# Shaping a minibinder for an ABC transporter substrate-binding protein

Target sequence: MLTNYENPFGIQQMKEVESIAAKLGINLATVKASTADEIGPAIRTFVGERVSIVLVLRDALFLAIRQKIAAFALASRIPTIYGYREHVESGGLISYGIDLRESYIRAASYVDRILKGEKPADLPIEFPTKLELVINLTTSKALGLEVPLFLQQRAAEIIE

Starting binder: MTRKEKIYKKLTKKAMEINADEAFIVYPAIKDALGLDLSEEQLDRLDEGVDIIFKKIEEMLNQ

The two are predicted to dock like this:
């Protein structure tokens, strides 16, 4: 997995993934990157370790440089999995996660209502919990991978 | 330490403890609001809002 040690959310995600990998008996290689310049070397490390797929953890830096990550992964012919669909829109292979845009709209709405005088206790706070699968078939073809039809049929969106 | 700084520290601590997409989204929304020129009443509601929003997120995640 690719993680940012300078992100406290990255540390907690890493602990969760380590726990799940141990339970499933999956060998987990961890590579850190805390700057944009470290992405290339990190991906080359995964190539050298012959990993089958890279899980890119949720992180604001990784989201900001999502095009660079996707380009390096494609150039290195490594499949990648993400938590945000924006990565897949930028050339990533697969994402599985909540709708980030809708969640932000809801969060911003709650904050605005609080600032305008509504009591926080009276807000009907709900966030989307549905996990959405997004697949980029252009990237799949470029990697020489065939995404099984049953996954394509379950996807909330296919990017071609 | 200013009132905004106290609210920001609480926000950061709660977001880190939950470590969920919902916390990751709420964190910047409140942080941006703290950048505004806020009245004491707005700060009071926002301070309470941090506690309530993150409590609700925890409840949703434990279901």
């Amino acid at each position: 997995m690719l993680t940012n040690y300078e992100n406290p959310f990255g540390i907690q995600q890493m602990k969760e993934v380590e726990s799940i990998a141990a339970k499933l008996g999956i060998n987990l290689a961890t590579v850190k990157a805390s700057t944009a310049d470290e992405i290339g070397p990190a991906i080359r490390t995964f190539v050298g370790e012959r990993v089958s797929i890279v899980l890119v953890l949720r992180d604001a830096l990784f989201l900001a440089i999502r095009q660079k990550i996707a380009a390096f992964a494609l150039a290195s012919r490594i499949p990648t999995i993400y938590g945000y669909r924006e990565h897949v829109e930028s050339g990533g292979l697969i994402s599985y996660g909540i709708d980030l845009r809708e969640s932000y709209i809801r969060a911003a709405s709650y904050v605005d209502r609080i600032l305008k005088g509504e009591k926080p206790a009276d807000l009907p706070i709900e966030f989307p919990t549905k996990l959405e699968l997004v697949i980029n078939l252009t990237t799949s073809k470029a990697l020489g991978l065939e995404v099984p039809l049953f996954l394509q049929q379950r996807a909330a969106e296919i990017i071609e | 330490m200013t009132r905004k700084e106290k609210i920001y520290k609480k926000l950061t601590k709660k977001a880190m403890e939950i470590n969920a997409d919902e916390a990751f989204i709420v964190y910047p929304a409140i942080k941006d609001a703290l950048g505004l020129d806020l009245s004491e009443e707005q700060l009071d509601r926002l301070d309470e809002g941090v506690d309530i929003i993150f409590k609700k997120i925890e409840e949703m995640l434990n279901q």

The target is an ABC transporter substrate-binding protein from Hyphomicrobiales, or possibly one domain of it. The binder has 63 residues in three helices. At the start, helix 1 meets target P8, F9 and Q12. Helix 2 reaches target R58 and a largely nonpolar surface around L100, Y104 and A107, while helix 3 runs past target L115, P120, I125 and F127.

All structures and binding effects here come from computational prediction, not from experiment. Each variant is made from the best design so far, the incumbent, and compared with it.

## Around target F9, L115 and F127

Problem: What does the binder edit F24H, in helix 2, do?

Solution: Predicted binding is essentially unchanged, and the incumbent stays. Histidine rests against target F9 as phenylalanine does, so either flat ring appears adequate for this contact.

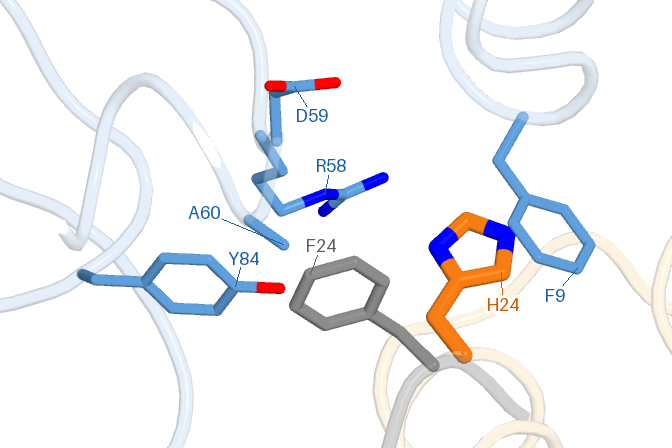
F24H beside target F9, R58 and Y84, with the old side chain gray, the new one orange and target residues blue. Each close-up shows one of several predicted models, with close polar atoms joined by dashes; some don't hold up in repeat predictions, and the text doesn't count them.

Problem: How does L38K/I57L fare?

Solution: Predicted binding is reduced. In the incumbent, loop residue L38 touches target L115, and I57 in helix 3 touches target F127. The variant cannot be placed reliably. A charge beside a nonpolar patch may be costly, but so may the altered branching at position 57.

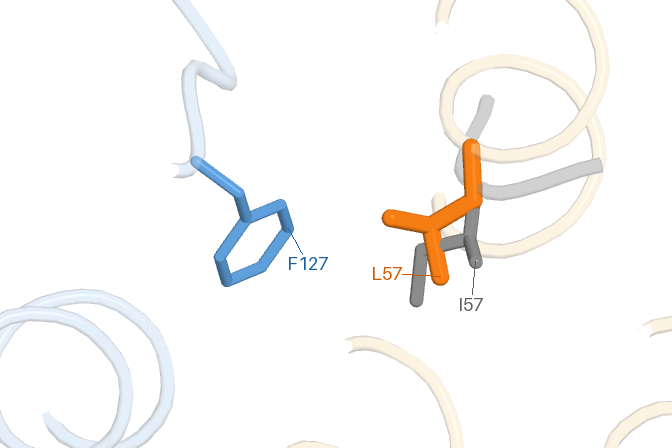
I57L next to target F127.

Problem: What follows from M16L/N19G/P28M?

Solution: Predicted binding is improved, and this variant becomes the incumbent. In helix 1, L16 keeps methionine's contact with target P8 and adds F9. In the loop, G19 gives up asparagine's packing against target F9 and only grazes Q12. M28 brushes target A60, L100 and Y104, where proline has no steady contact.

Elsewhere, binder D32 gains a hydrogen bond to target Y104, while helix 3 loses some hydrogen bonding to the target backbone. Removing a proline may steady helix 2, but no single edit can take the credit.

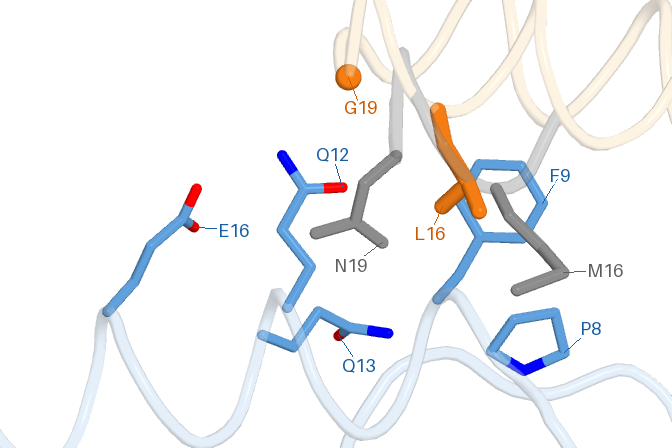
M16L and N19G near target P8, F9 and Q12.

## The nonpolar surface and the flanking helices

Problem: What is the effect of I25R/R45N/I52M?

Solution: The combination is computed to be unfavorable. Binder I25 lies against target L100, S103 and Y104, R45 hydrogen-bonds to the backbone of target L115, and I52 meets target P120. The variant's position is uncertain. Arginine on a mostly nonpolar surface is a plausible liability, as is shortening residue 45.

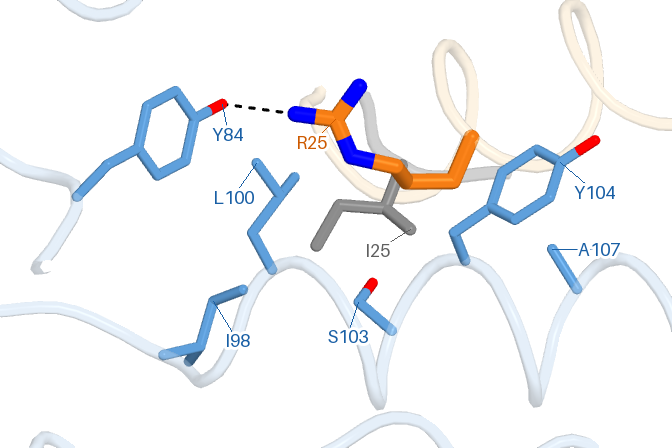
I25R among target I98, L100, S103 and Y104.

Problem: How does L38W/M60L compare with the incumbent?

Solution: It reduces predicted binding. Binder L38 contacts target L115, and M60, late in helix 3, contacts target E126 and F127. No dependable arrangement emerges for the variant. Both replacements are hydrophobic, which suggests that size or shape matters too.

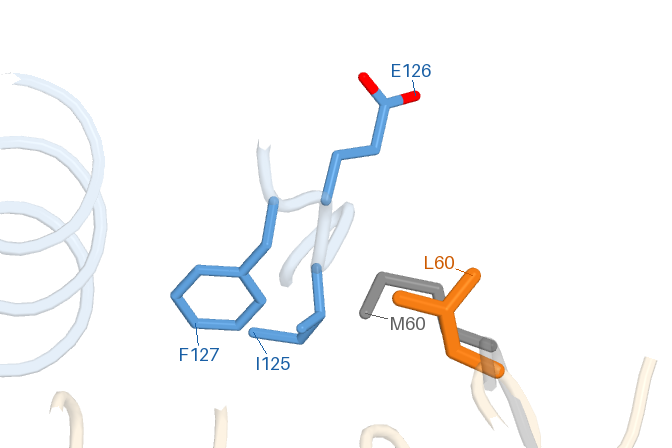
M60L beside target I125, E126 and F127.

Problem: What happens with L38F/R45Q/M60K?

Solution: Predicted binding is reduced. F38 preserves the contact with target L115. Q45, however, loses arginine's hydrogen bond to that residue's backbone and only skims target I114. K60 leaves target E126 and F127 for a faint touch on I125. Thinner contact at both ends of helix 3 may explain the result.

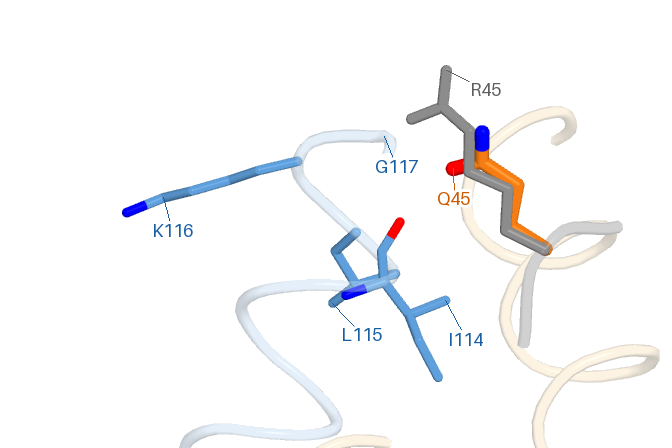
R45Q near target I114, L115, K116 and G117.

Problem: Where does M28I/L46S/M60I leave the design?

Solution: Predicted binding is greatly reduced. The incumbent's M28 lightly touches the target around Y104, L46 meets target L115, and M60 meets target E126 and F127. The new contacts cannot be trusted. Serine offers much less nonpolar surface than leucine, and β-branched isoleucine is less adaptable than methionine; either could contribute.

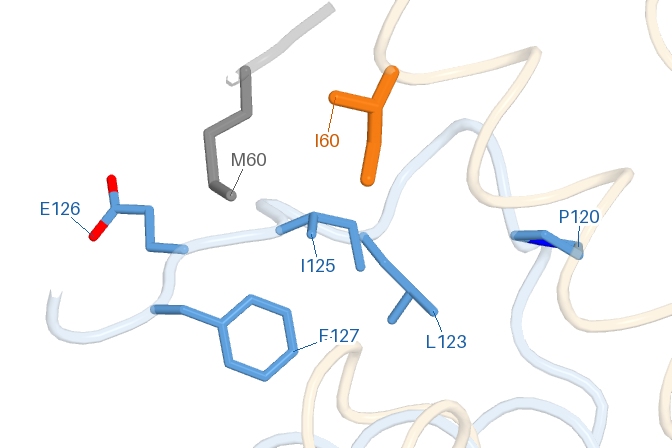
M60I near target I125, E126 and F127, with the variant laid onto the earlier design's pose.

Problem: What does L16F/L46R do?

Solution: The pair is computed to be strongly unfavorable. Both leucines cover nonpolar groups, L16 at target P8 and F9, and L46 at target L115. With no reliable placement for the variant, crowding by phenylalanine and a poorly accommodated arginine charge remain conjectures.

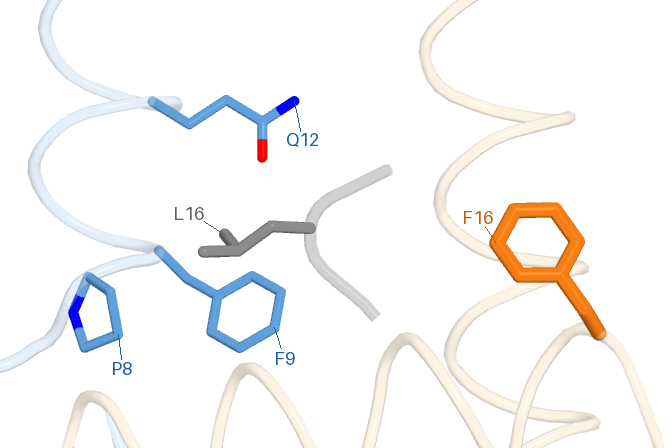
L16F near target P8, F9 and Q12, with the variant superimposed on the earlier design's pose.

## Helix 2 and the loop before it

Problem: How does F24E/Y27W fare?

Solution: Predicted binding is greatly improved, and both edits are carried forward. E24 still lies against target F9 and adds a salt bridge to target R58. W27 retains tyrosine's contact with target F9, using a larger ring system. Charge pairing and broader aromatic packing may both help, though their shares cannot be separated.

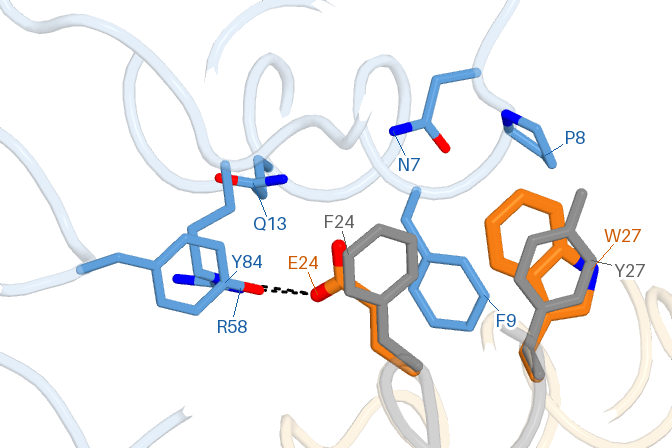
F24E and Y27W with target P8, F9 and R58.

Problem: What results from E22D/E24Q/A29P?

Solution: Predicted binding is sharply reduced. In the incumbent, E22 touches target F127, E24 pairs with target R58, and A29 sits against target Y104 and A107. How the variant would dock is unclear. Aspartate has less reach, glutamine cannot form a salt bridge, and proline tends to break helices, so each edit is suspect.

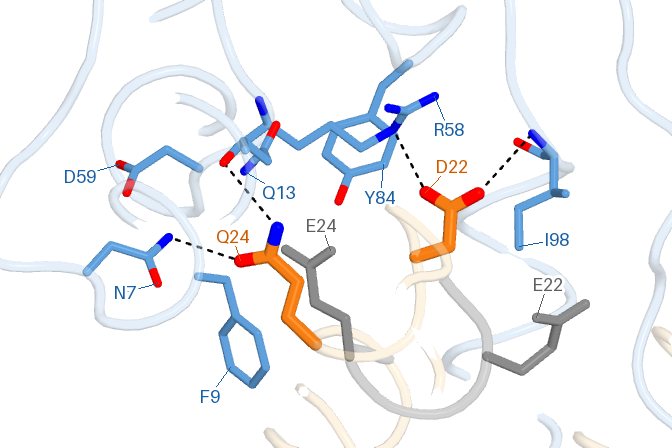
E24Q and E22D with target F9, R58, Y84 and I98.

Problem: What does E22Q do alone?

Solution: The edit is computed to be favorable and joins the incumbent. Q22 keeps the contact with target F127, adds target I98, and hydrogen-bonds to the backbone of target P128. An amide can donate a hydrogen bond to a backbone carbonyl, which a charged carboxylate cannot, and this probably underlies the gain.

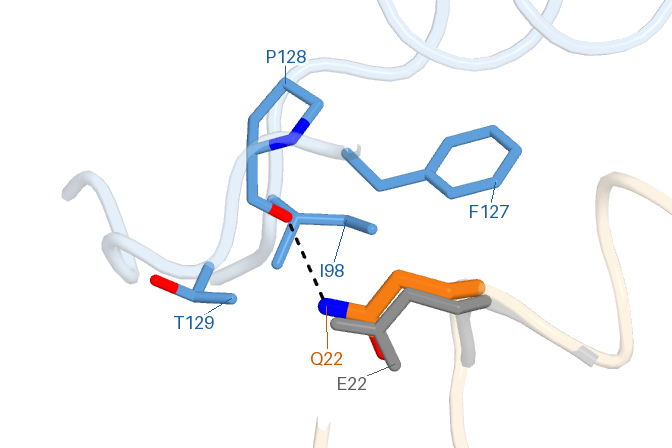
E22Q among target I98, F127, P128 and T129.

Problem: What is the effect of G19N, which restores the starting loop residue?

Solution: Predicted binding is about the same, so G19 stays. Where glycine only grazes target Q12, asparagine packs against it and hydrogen-bonds to target E16. Such a bond may do little more than replace bonds to water. The result also suggests that N19G contributes little to the earlier gain.

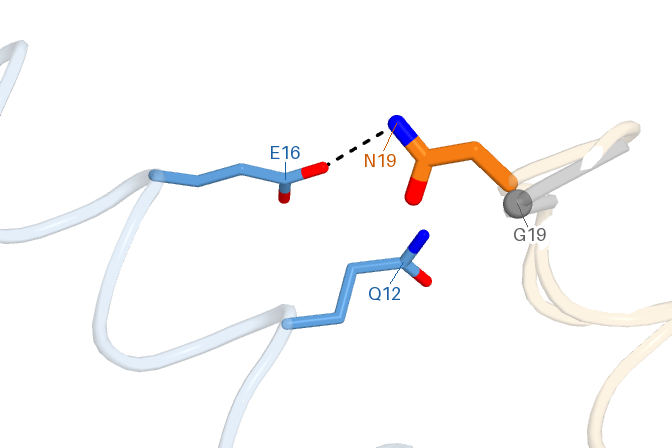
G19N beside target Q12 and E16.

## Target R58 and the neighboring nonpolar patches

Problem: How does D21Q/Q42L/I53E compare?

Solution: It is computed to be highly unfavorable. Binder D21 forms a salt bridge with target R58, Q42 touches target L115, and I53 rests on target Y110 and I125. The variant has no well-defined position, but neutralizing a salt-bridge partner and putting a charge on a nonpolar patch are both likely costs.

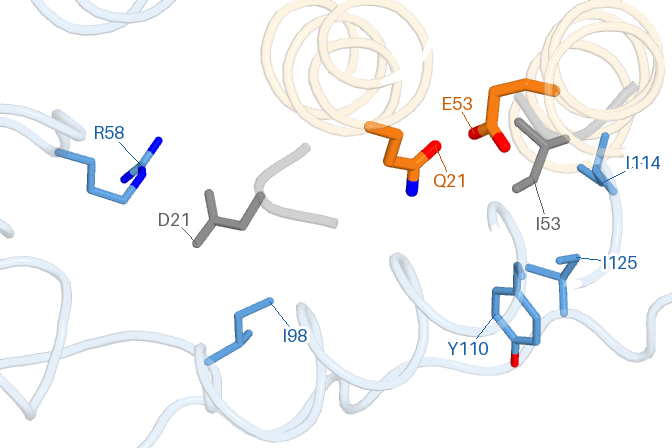
D21Q and I53E with target R58, I98, Y110 and I125, the variant overlaid on the earlier design's pose.

Problem: What happens with A29R, in helix 2?

Solution: Predicted binding is greatly reduced. Arginine keeps alanine's contacts with target Y104 and A107 and extends to A108 and V111, while helix 3 gains hydrogen bonds to the target backbone. These contacts do not explain the loss. One possibility is that confining a bulky, charged group here costs more than the extra packing returns.

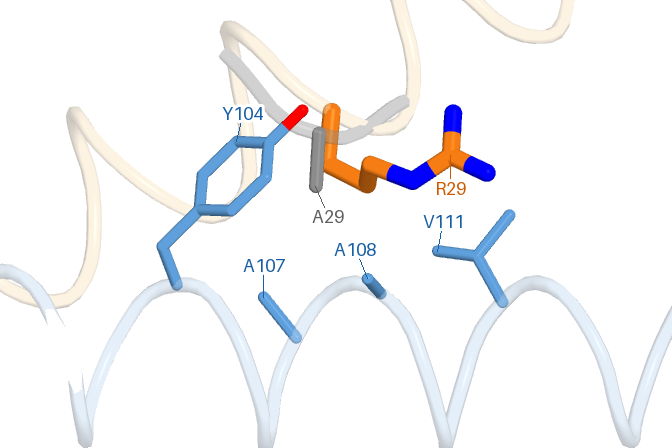
A29R against target Y104, A107, A108 and V111.

Problem: What follows from E24K/L61I?

Solution: The variant is computed to be strongly unfavorable. K24 still touches target F9, but trades the salt bridge with target R58 for a hydrogen bond to its backbone. Binder residue 61 loses only a glancing contact with target T129. Placing a positive charge near arginine therefore seems the likelier cause.

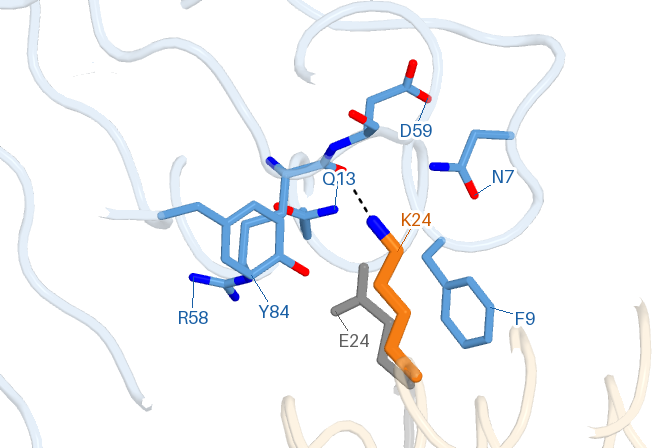
E24K near target F9, R58 and D59.

Problem: How does L16M/E24F/I52V fare?

Solution: Predicted binding is much reduced. M16 keeps target P8 but loses leucine's contacts with F9 and Q12. F24 lies against target F9, D59 and Y84, without the salt bridge to R58. V52 meets target P120 as isoleucine does. The losses at binder positions 16 and 24 are plausible causes, though neither is isolated.

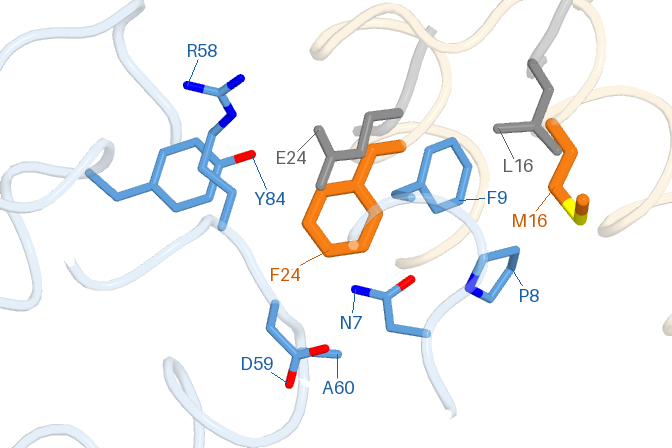
E24F and L16M with target P8, F9, R58 and Y84.

## The whole interface

The best design carries M16L/N19G/E22Q/F24E/Y27W/P28M. Its predicted binding is greatly improved over the start, and its interface is modelled with confidence.

Final binder: MTRKEKIYKKLTKKALEIGADQAEIVWMAIKDALGLDLSEEQLDRLDEGVDIIFKKIEEMLNQ

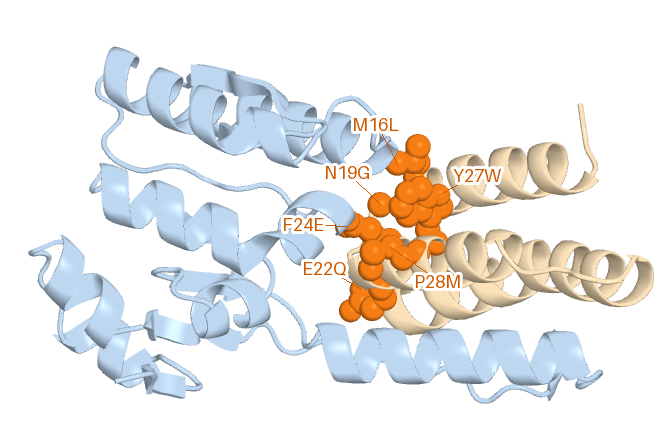
The final complex, with the target pale blue, the binder pale orange and side chains that differ from the start as orange spheres.

The predictions favor a nonpolar binder face with a few well-placed polar groups. L16 and W27 cover target P8 and F9, while I25 and a small A29 fit the surface around target Y104. L38 and L46 meet target L115, and I53, I57 and M60 line the target stretch from I125 to F127.

Among polar groups, they favor acidic D21 and E24 beside target R58, an amide at binder position 22 for the backbone of target P128, and a long R45 reaching the backbone of target L115. The preferences for Q22 over glutamate and A29 over arginine rest on single edits; the others are inferred from contacts and combined edits.

The predictions argue against a bulky charged residue at binder position 29 and, less directly, against charges on the nonpolar patches, proline within helix 2, replacing M60, and removing the acids near target R58. Added contacts alone do not ensure better predicted binding.